# Shaping a minibinder for ribosomal protein bS6

Our target was the small ribosomal subunit protein bS6 from Acidobacteriota.

Target sequence: MRLYDIVALVTPDLNDEDAQKVASEYRKILSDGGAEIVKDETWGRRRLAFPILRKREAYYHYFQVSAEPAAIAETERRMKLSDQVLRHLAVRADLELKRAAKSAVRQREKAAKRPPRPPAPMAPTVPPPSAEASAPAEKGEPS

Starting binder: DDVEEAETALNIWTVRKGSTTIALRLARLLERLDDSGDRELVREIKRALREFIAEDDVSPDVADRFRRVLRNQ

Computed backbone of the complex, before any changes:
Amino acid sequence: MRLYDIVALVTPDLNDEDAQKVASEYRKILSDGGAEIVKDETWGRRRLAFPILRKREAYYHYFQVSAEPAAIAETERRMKLSDQVLRHLAVRADLELKRAAKSAVRQREKAAKRPPRPPAPMAPTVPPPSAEASAPAEKGEPS
Amino acid sequence: DDVEEAETALNIWTVRKGSTTIALRLARLLERLDDSGDRELVREIKRALREFIAEDDVSPDVADRFRRVLRNQ
Repeated sequence: MRLYDIVALVTPDLNDEDAQKVASEYRKILSDGGAEIVKDETWGRRRLAFPILRKREAYYHYFQVSAEPAAIAETERRMKLSDQVLRHLAVRADLELKRAAKSAVRQREKAAKRPPRPPAPMAPTVPPPSAEASAPAEKGEPS
Repeated sequence: DDVEEAETALNIWTVRKGSTTIALRLARLLERLDDSGDRELVREIKRALREFIAEDDVSPDVADRFRRVLRNQ
């Protein structure tokens, strides 16, 4: 099993309750496929940097799951067929967790020594991970 | 198709910056996109990759790949 981040962009034509029902449907599909739900979060209704299907907003919903690739593929297939999911993205989260863990260690070391550089308040940062699980590491170059 | 993937990845990047896996996806898309038809999209991908490389805990192999991709564009 591998750790994945899944983000679904749900149509703004739904109200908050119905958008949450869509997210609950995909949570069930993931669980039925044998996925372990590590995180299940709404990021809310947000403005898009790039319009999608002439929509300028979307509901962002985030899952972090431990799953076999086949369960992810089935979930993505169903999202692609949905009229309510504008777009989705599934990515391996294990690389992100490794980066976040290294950054947390580095921050502690800097604090202990009077930091040579403050945390980057203006640069994009990875949020601290809430999950301790490590997926098997993806090593080497991406292709 | 590549345009759709790039727009989706960038829309997510604005909320969840710093993901190595999203950055790798963007780098692959940059290699395939045609600057003449997708100039704004290409510019935003490049900005995201530069932001990512600026983090001091990025794998050297990943950073070198992104620097190569940015030079070739």

Every structure and outcome here was computed, and nothing about binding was measured.

## Helix 2 and the target's sheet

Trial 1 applied p.Thr21Ile + p.Arg25Ala + p.Lys46Arg to the binder, and the modelled interface improved. In helix 2, Thr21 had rested on target Val91; the larger, nonpolar isoleucine also reached Asp5, Ala93 and Leu97. Ala25 gave up arginine's hydrogen bond to the target's Ala90 backbone, while position 46, in helix 3, stayed out of contact. The binder shifted, bringing its Asp61 against target Ala104. Broader packing plausibly helped, though no edit was isolated. This became the working design.

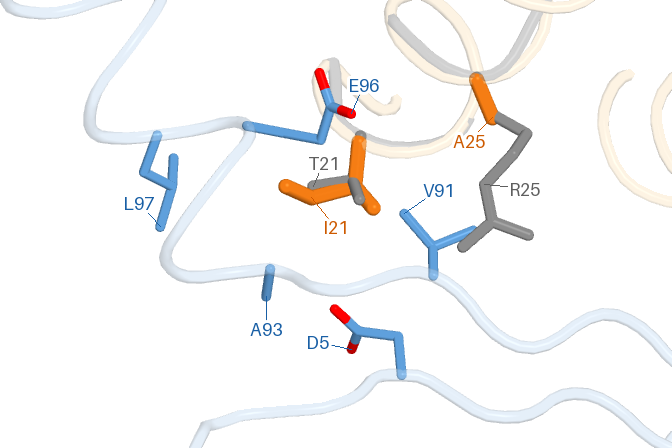
Binder edits p.Thr21Ile + p.Arg25Ala near target Asp5, Val91, Ala93 and Leu97, with old side chains gray, new ones orange and target residues blue. These views use one predicted model apiece and draw its polar contacts as dashes; some don't hold up in repeat predictions, and the text doesn't count them.

Trial 2 made p.Thr8Ile in helix 1, and predicted affinity was lower. Threonine had touched target Arg87; isoleucine added Leu9, His88 and Leu89 as the binder moved. Those extra contacts did not explain the loss, and the edit was dropped.

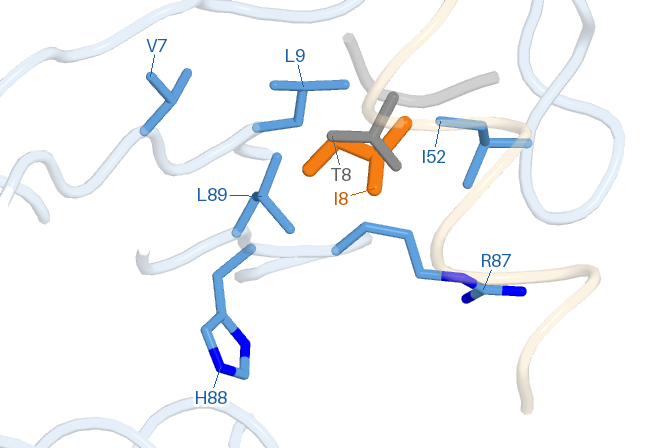
Binder edit p.Thr8Ile among target Leu9, Arg87, His88 and Leu89.

## The Phe50 loop and the target's helix

Trial 3, p.Glu7Lys + p.Ala25Gly + p.Asp61Glu, was predicted to be damaging. Position 7, in helix 1, stayed on target Phe50, but Gly25 lost a faint contact with Val91. In helix 4, Asp61 had met target Ser103, Ala104 and Gln107, with a hydrogen bond to the Ala104 backbone; glutamate kept none of this. In the altered pose, binder Glu4 also stopped packing against target Arg87. These losses, or glycine's tendency to loosen helices, may have mattered. Nothing was kept.

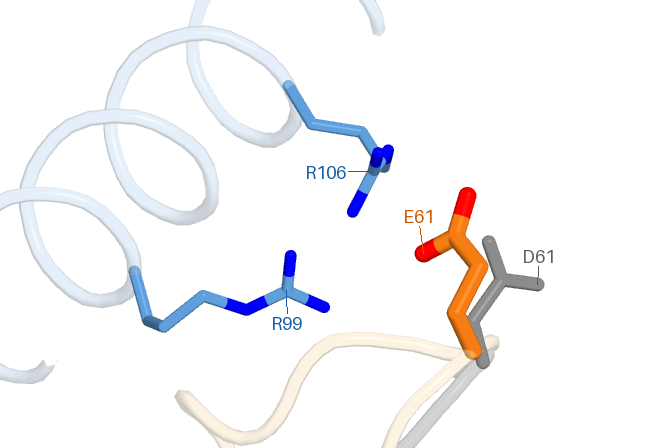
Binder edit p.Asp61Glu with target Arg99 and Arg106.

With p.Arg68Ser in trial 4, predicted affinity was essentially unchanged. Neither side chain at this helix 4 position engaged the target consistently, and Arg68 stayed.

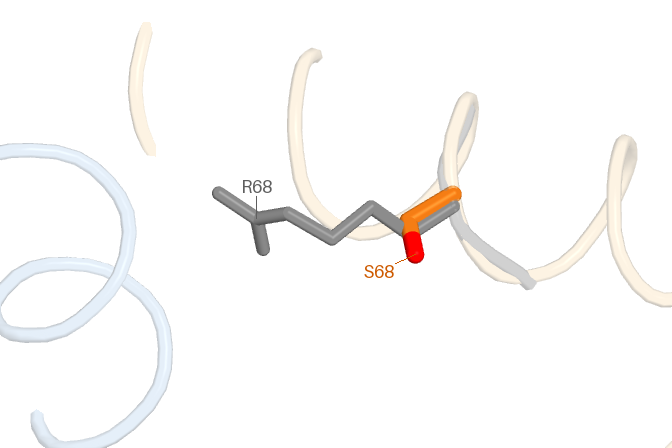
Binder edit p.Arg68Ser, with no target residue near enough to draw.

Trial 5 combined p.Leu10Met + p.Ala25Gly + p.Arg28Trp, and the modelled interface deteriorated sharply. Methionine preserved helix 1's contact with target Phe50. In helix 2, however, tryptophan forfeited Arg28's salt bridge to target Glu96, and glycine again lost Val91. The repositioned binder set Arg16 against target Tyr62 and Ile21 against Leu95, but this apparently could not offset a missing charge pair and a possibly looser helix. The set was discarded.

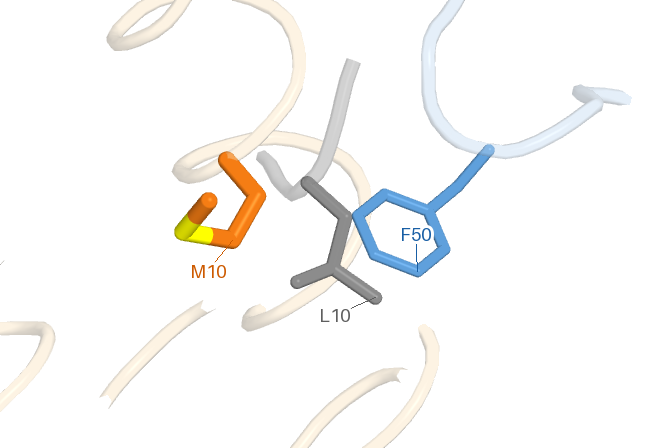
Binder edit p.Leu10Met beside target Phe50.

For trial 6, p.Leu10Ile + p.Leu24Asn + p.Arg28Tyr, predicted affinity was lower. Ile10 still met target Phe50, but both helix 2 edits let go of target Glu96, removing Leu24's packing and Arg28's salt bridge. The pose changed, and binder Asp61 left target Ala104. Losing Glu96 was again a suspect, though never isolated, and the working design stood.

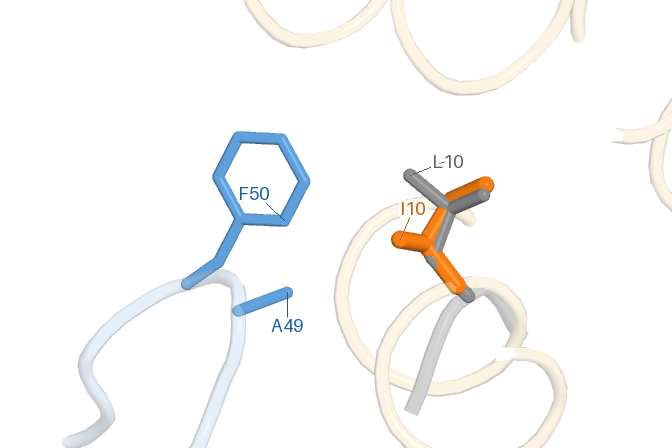
Binder edit p.Leu10Ile beside target Ala49 and Phe50.

Trial 7, p.Arg68Glu, was predicted to be tolerated. Glutamate merely grazed target Gln107, where arginine had lacked a stable partner, suggesting that charge mattered little here. It was not adopted.

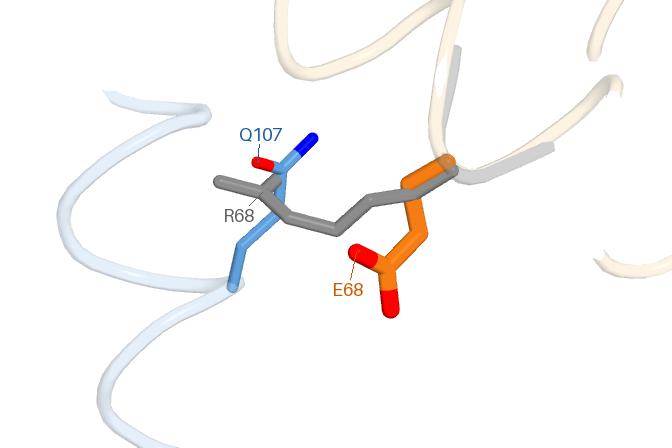
Binder edit p.Arg68Glu near target Gln107.

## Helices 1 and 2 across the sheet and loop

Trial 8 brought p.Glu5Arg + p.Thr8Ile + p.Asp57Gly, and predicted affinity was much lower. In helix 1, Glu5 had lain against target Leu89, which arginine only brushed. Ile8 again spread from target Arg87 to Leu9, His88 and Leu89, while loop position 57 had no partner either way. The binder moved, and its Glu7 came off target Phe50. Since p.Thr8Ile had been unfavorable alone, it probably contributed. All were dropped.

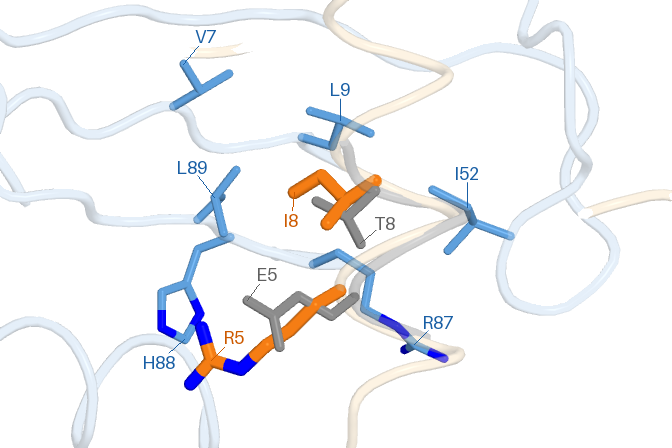
Binder edits p.Glu5Arg + p.Thr8Ile near target Leu9, Arg87, His88 and Leu89.

In trial 9, p.Glu7Arg left the modelled interface about as good as before. Despite a change of pose, either residue leaned on target Phe50, perhaps because both offer the ring an aliphatic stem. The working design kept glutamate.

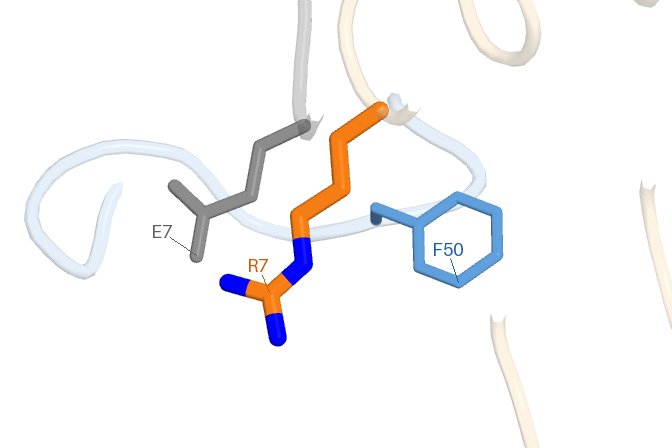
Binder edit p.Glu7Arg beside target Phe50.

Trial 10, p.Ile21Asp, was predicted to be damaging. Aspartate retained target Val91 and Ala93 and paired with Lys98, but lost Leu97 and put negative charge beside target Asp5. As the binder shifted, its Arg16 gained a salt bridge to Asp5 and its Asp61 left target Ala104. Repulsion and the cost of burying a charge probably outweighed the new pairs, so Ile21 stayed.

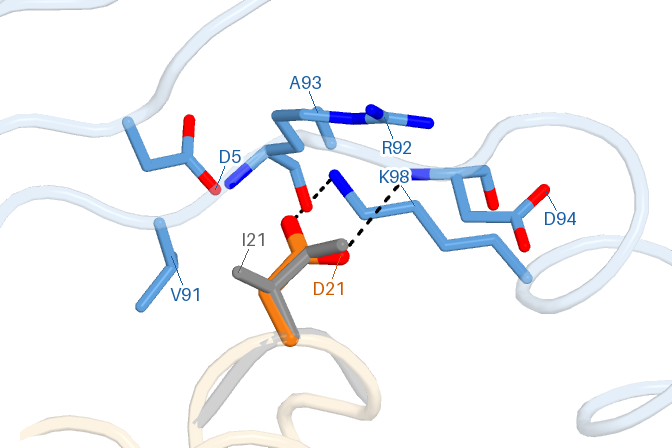
Binder edit p.Ile21Asp among target Asp5, Val91, Ala93 and Lys98.

After p.Glu4Val in trial 11, predicted affinity held roughly level. This helix 1 position still touched target Arg87 in an adjusted pose but lost its salt bridge, suggesting that this charge pair was dispensable. The edit was not retained.

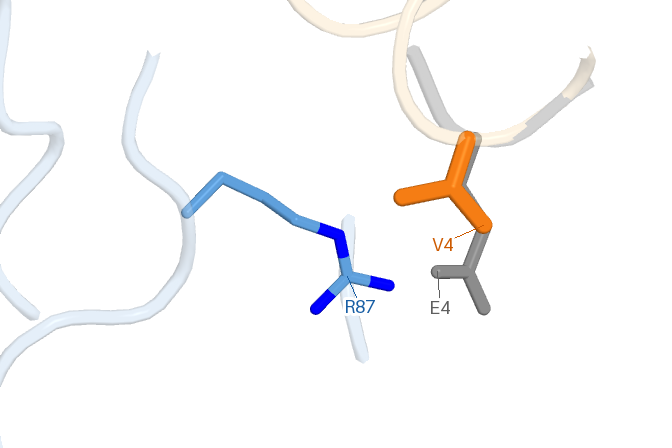
Binder edit p.Glu4Val beside target Arg87.

Trial 12, p.Glu7Gln + p.Thr14Leu + p.Arg16Val, was predicted to be tolerated. In helix 1, Gln7 only skimmed target Phe50, while Leu14 brushed Ala49, as threonine had, and also Val126. In the following loop, Val16 kept target Trp43 but lost arginine's salt bridge to Glu41. With the pose altered, binder Val15 exchanged target Trp43 for Pro124 and a backbone hydrogen bond with Thr125, and binder Ile22 met target Met122. Gains on this proline-rich tail may have balanced the losses. Nothing was carried forward.

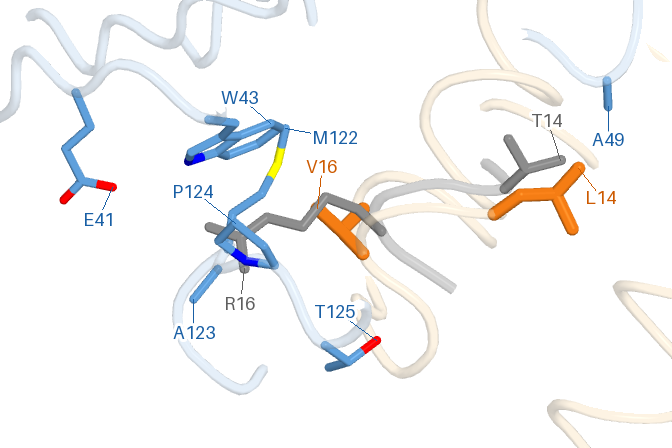
Binder edits p.Thr14Leu + p.Arg16Val with target Glu41, Trp43, Ala49 and Met122 through Thr125.

## Helix 4 and the aromatic surfaces

Trial 13 joined p.Glu7Arg + p.Asp64Ile + p.Arg65Tyr, and predicted affinity was higher. Arg7 kept target Phe50 and added a hydrogen bond to the Pro51 backbone. Previously idle helix 4 positions now reached the target's helix: Ile64 lay against Ala104 and Gln107, and Tyr65 against Ala100 and Ser103. Small alanines leave room for bulky partners. Since p.Glu7Arg alone had changed little, the helix 4 pair probably mattered, though neither was tested separately. All three entered the working design.

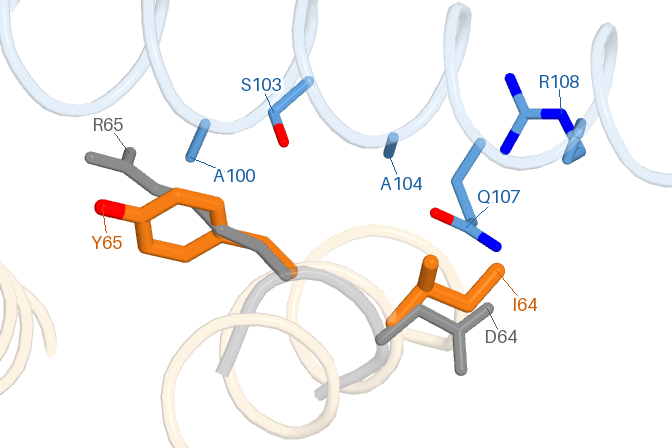
Binder edits p.Asp64Ile + p.Arg65Tyr with target Ala100, Ser103, Ala104 and Gln107.

Trial 14 made p.Leu10Ile alone, and the modelled interface improved. Both isomers touched target Phe50, but elsewhere binder Ala25, Arg28 and Glu40 gained packing with target Val91, Arg99 and Phe50, respectively. The different branching may have subtly adjusted the fit. The edit was kept, a reminder that a rejected combination, like trial 6, can contain an edit useful in another setting.

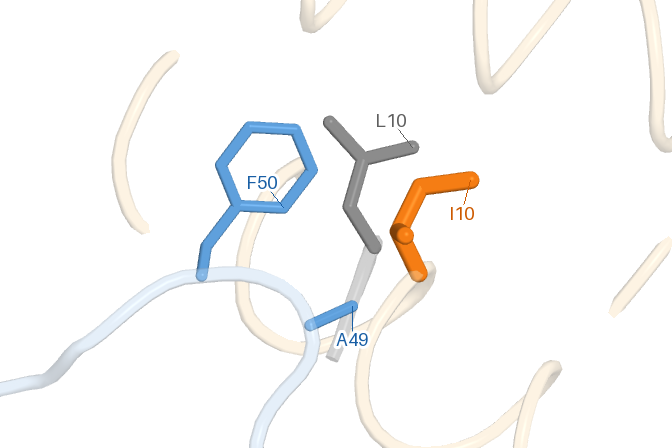
Binder edit p.Leu10Ile next to target Ala49 and Phe50.

In trial 15, p.Ser19Met was predicted to be advantageous. Serine, in the loop after helix 1, had no lasting contact in the working design; methionine reached target Trp43 and Tyr62. Its flexible, sulfur-containing chain suits aromatic rings, a likely reason for the gain. Binder Ile12 also met Trp43, although Ala25 slipped off target Val91. Met19 was carried forward.

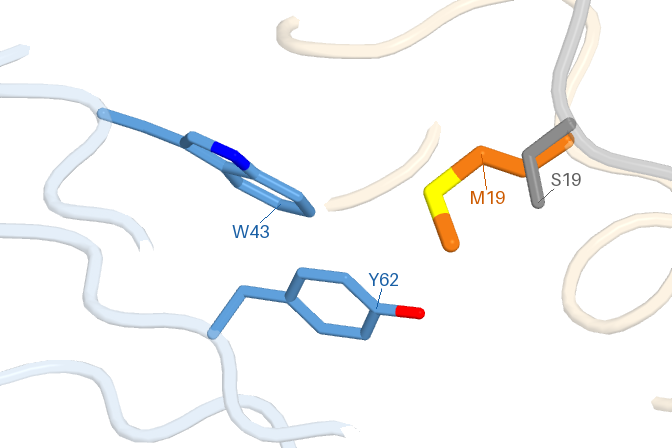
Binder edit p.Ser19Met with target Trp43 and Tyr62.

## Around target Arg108, Arg87 and Gln107

Trial 16, p.Pro60Glu, left predicted affinity much the same. Proline, in helix 4, had been out of contact, and glutamate scarcely reached target Arg108, forming no salt bridge despite the opposite charges. Proline stayed.

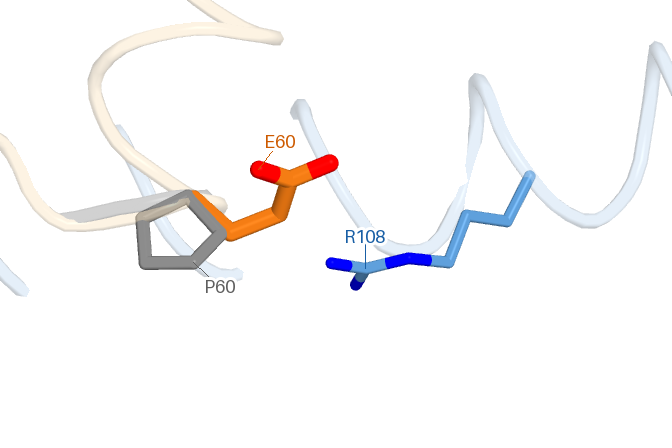
Binder edit p.Pro60Glu near target Arg108.

Trial 17 repeated p.Thr8Ile, now predicted to be tolerated. Like threonine, isoleucine touched only target Arg87, while binder Ile12 lost target Leu9. Unlike in trial 2, the binder held its position, suggesting that this edit's cost depended on the surrounding design. Threonine remained.

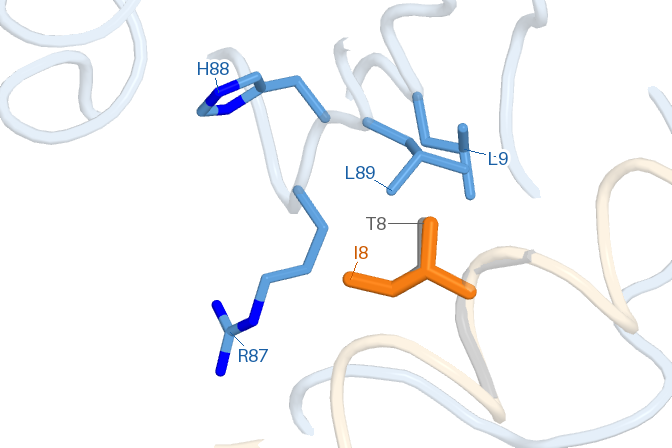
Binder edit p.Thr8Ile with target Leu9, Arg87, His88 and Leu89.

Trial 18 revisited p.Arg68Ser, and the modelled interface was comparable. Arginine had grazed target Ser103 and Gln107, whereas serine settled against Gln107, apparently an even exchange. The edit was not kept.

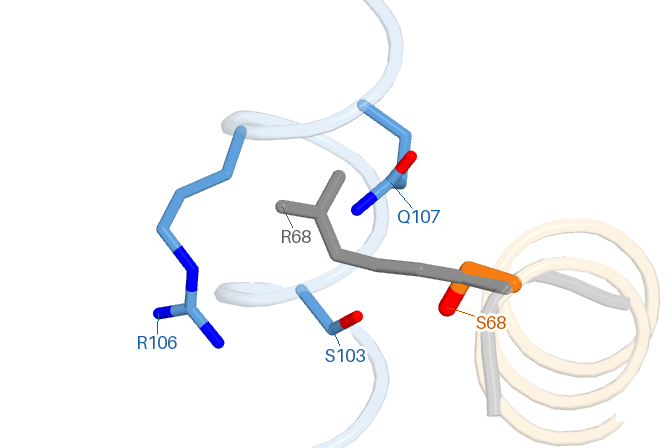
Binder edit p.Arg68Ser near target Ser103, Arg106 and Gln107.

## The whole interface

The best design came from trial 15, with far higher predicted affinity than the start and a confidently modelled interface. It carried p.Glu7Arg + p.Leu10Ile + p.Ser19Met + p.Thr21Ile + p.Arg25Ala + p.Lys46Arg + p.Asp64Ile + p.Arg65Tyr.

Its sequence: DDVEEARTAINIWTVRKGMTIIALALARLLERLDDSGDRELVREIRRALREFIAEDDVSPDVAIYFRRVLRNQ

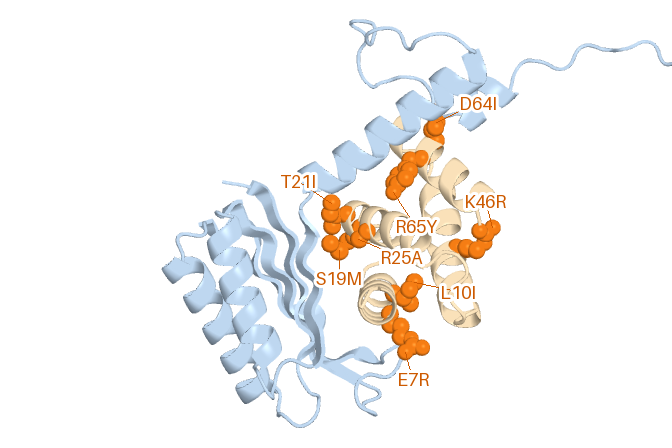
The whole complex, with the target pale blue, the binder pale orange and side chains changed from the start as orange spheres.

So what did this target want? The predictions favored nonpolar side chains on its aromatic and aliphatic patches: binder Ile10 on target Phe50, Met19 on Trp43 and Tyr62, and Ile21 on Val91 and Ala93. Binder Asn11 hydrogen-bonded to the Phe50 loop's backbone, while Ile12 and Val15 covered the sheet, though these were never edited. Along the target's helix, the favored designs paired binder Leu24 and a positive Arg28 with target Glu96, kept the short, acidic Asp61 near Ala104 and Arg108, and laid bulky Ile64 and Tyr65 over the alanines.

Binder positions 4, 7, 60 and 68 accepted substitutions. The predictions argued against negative charge at position 21 and found no benefit in isoleucine at 8. Less certainly, because those edits came in groups, they also disfavored glycine at 25 and aromatic replacements for Arg28.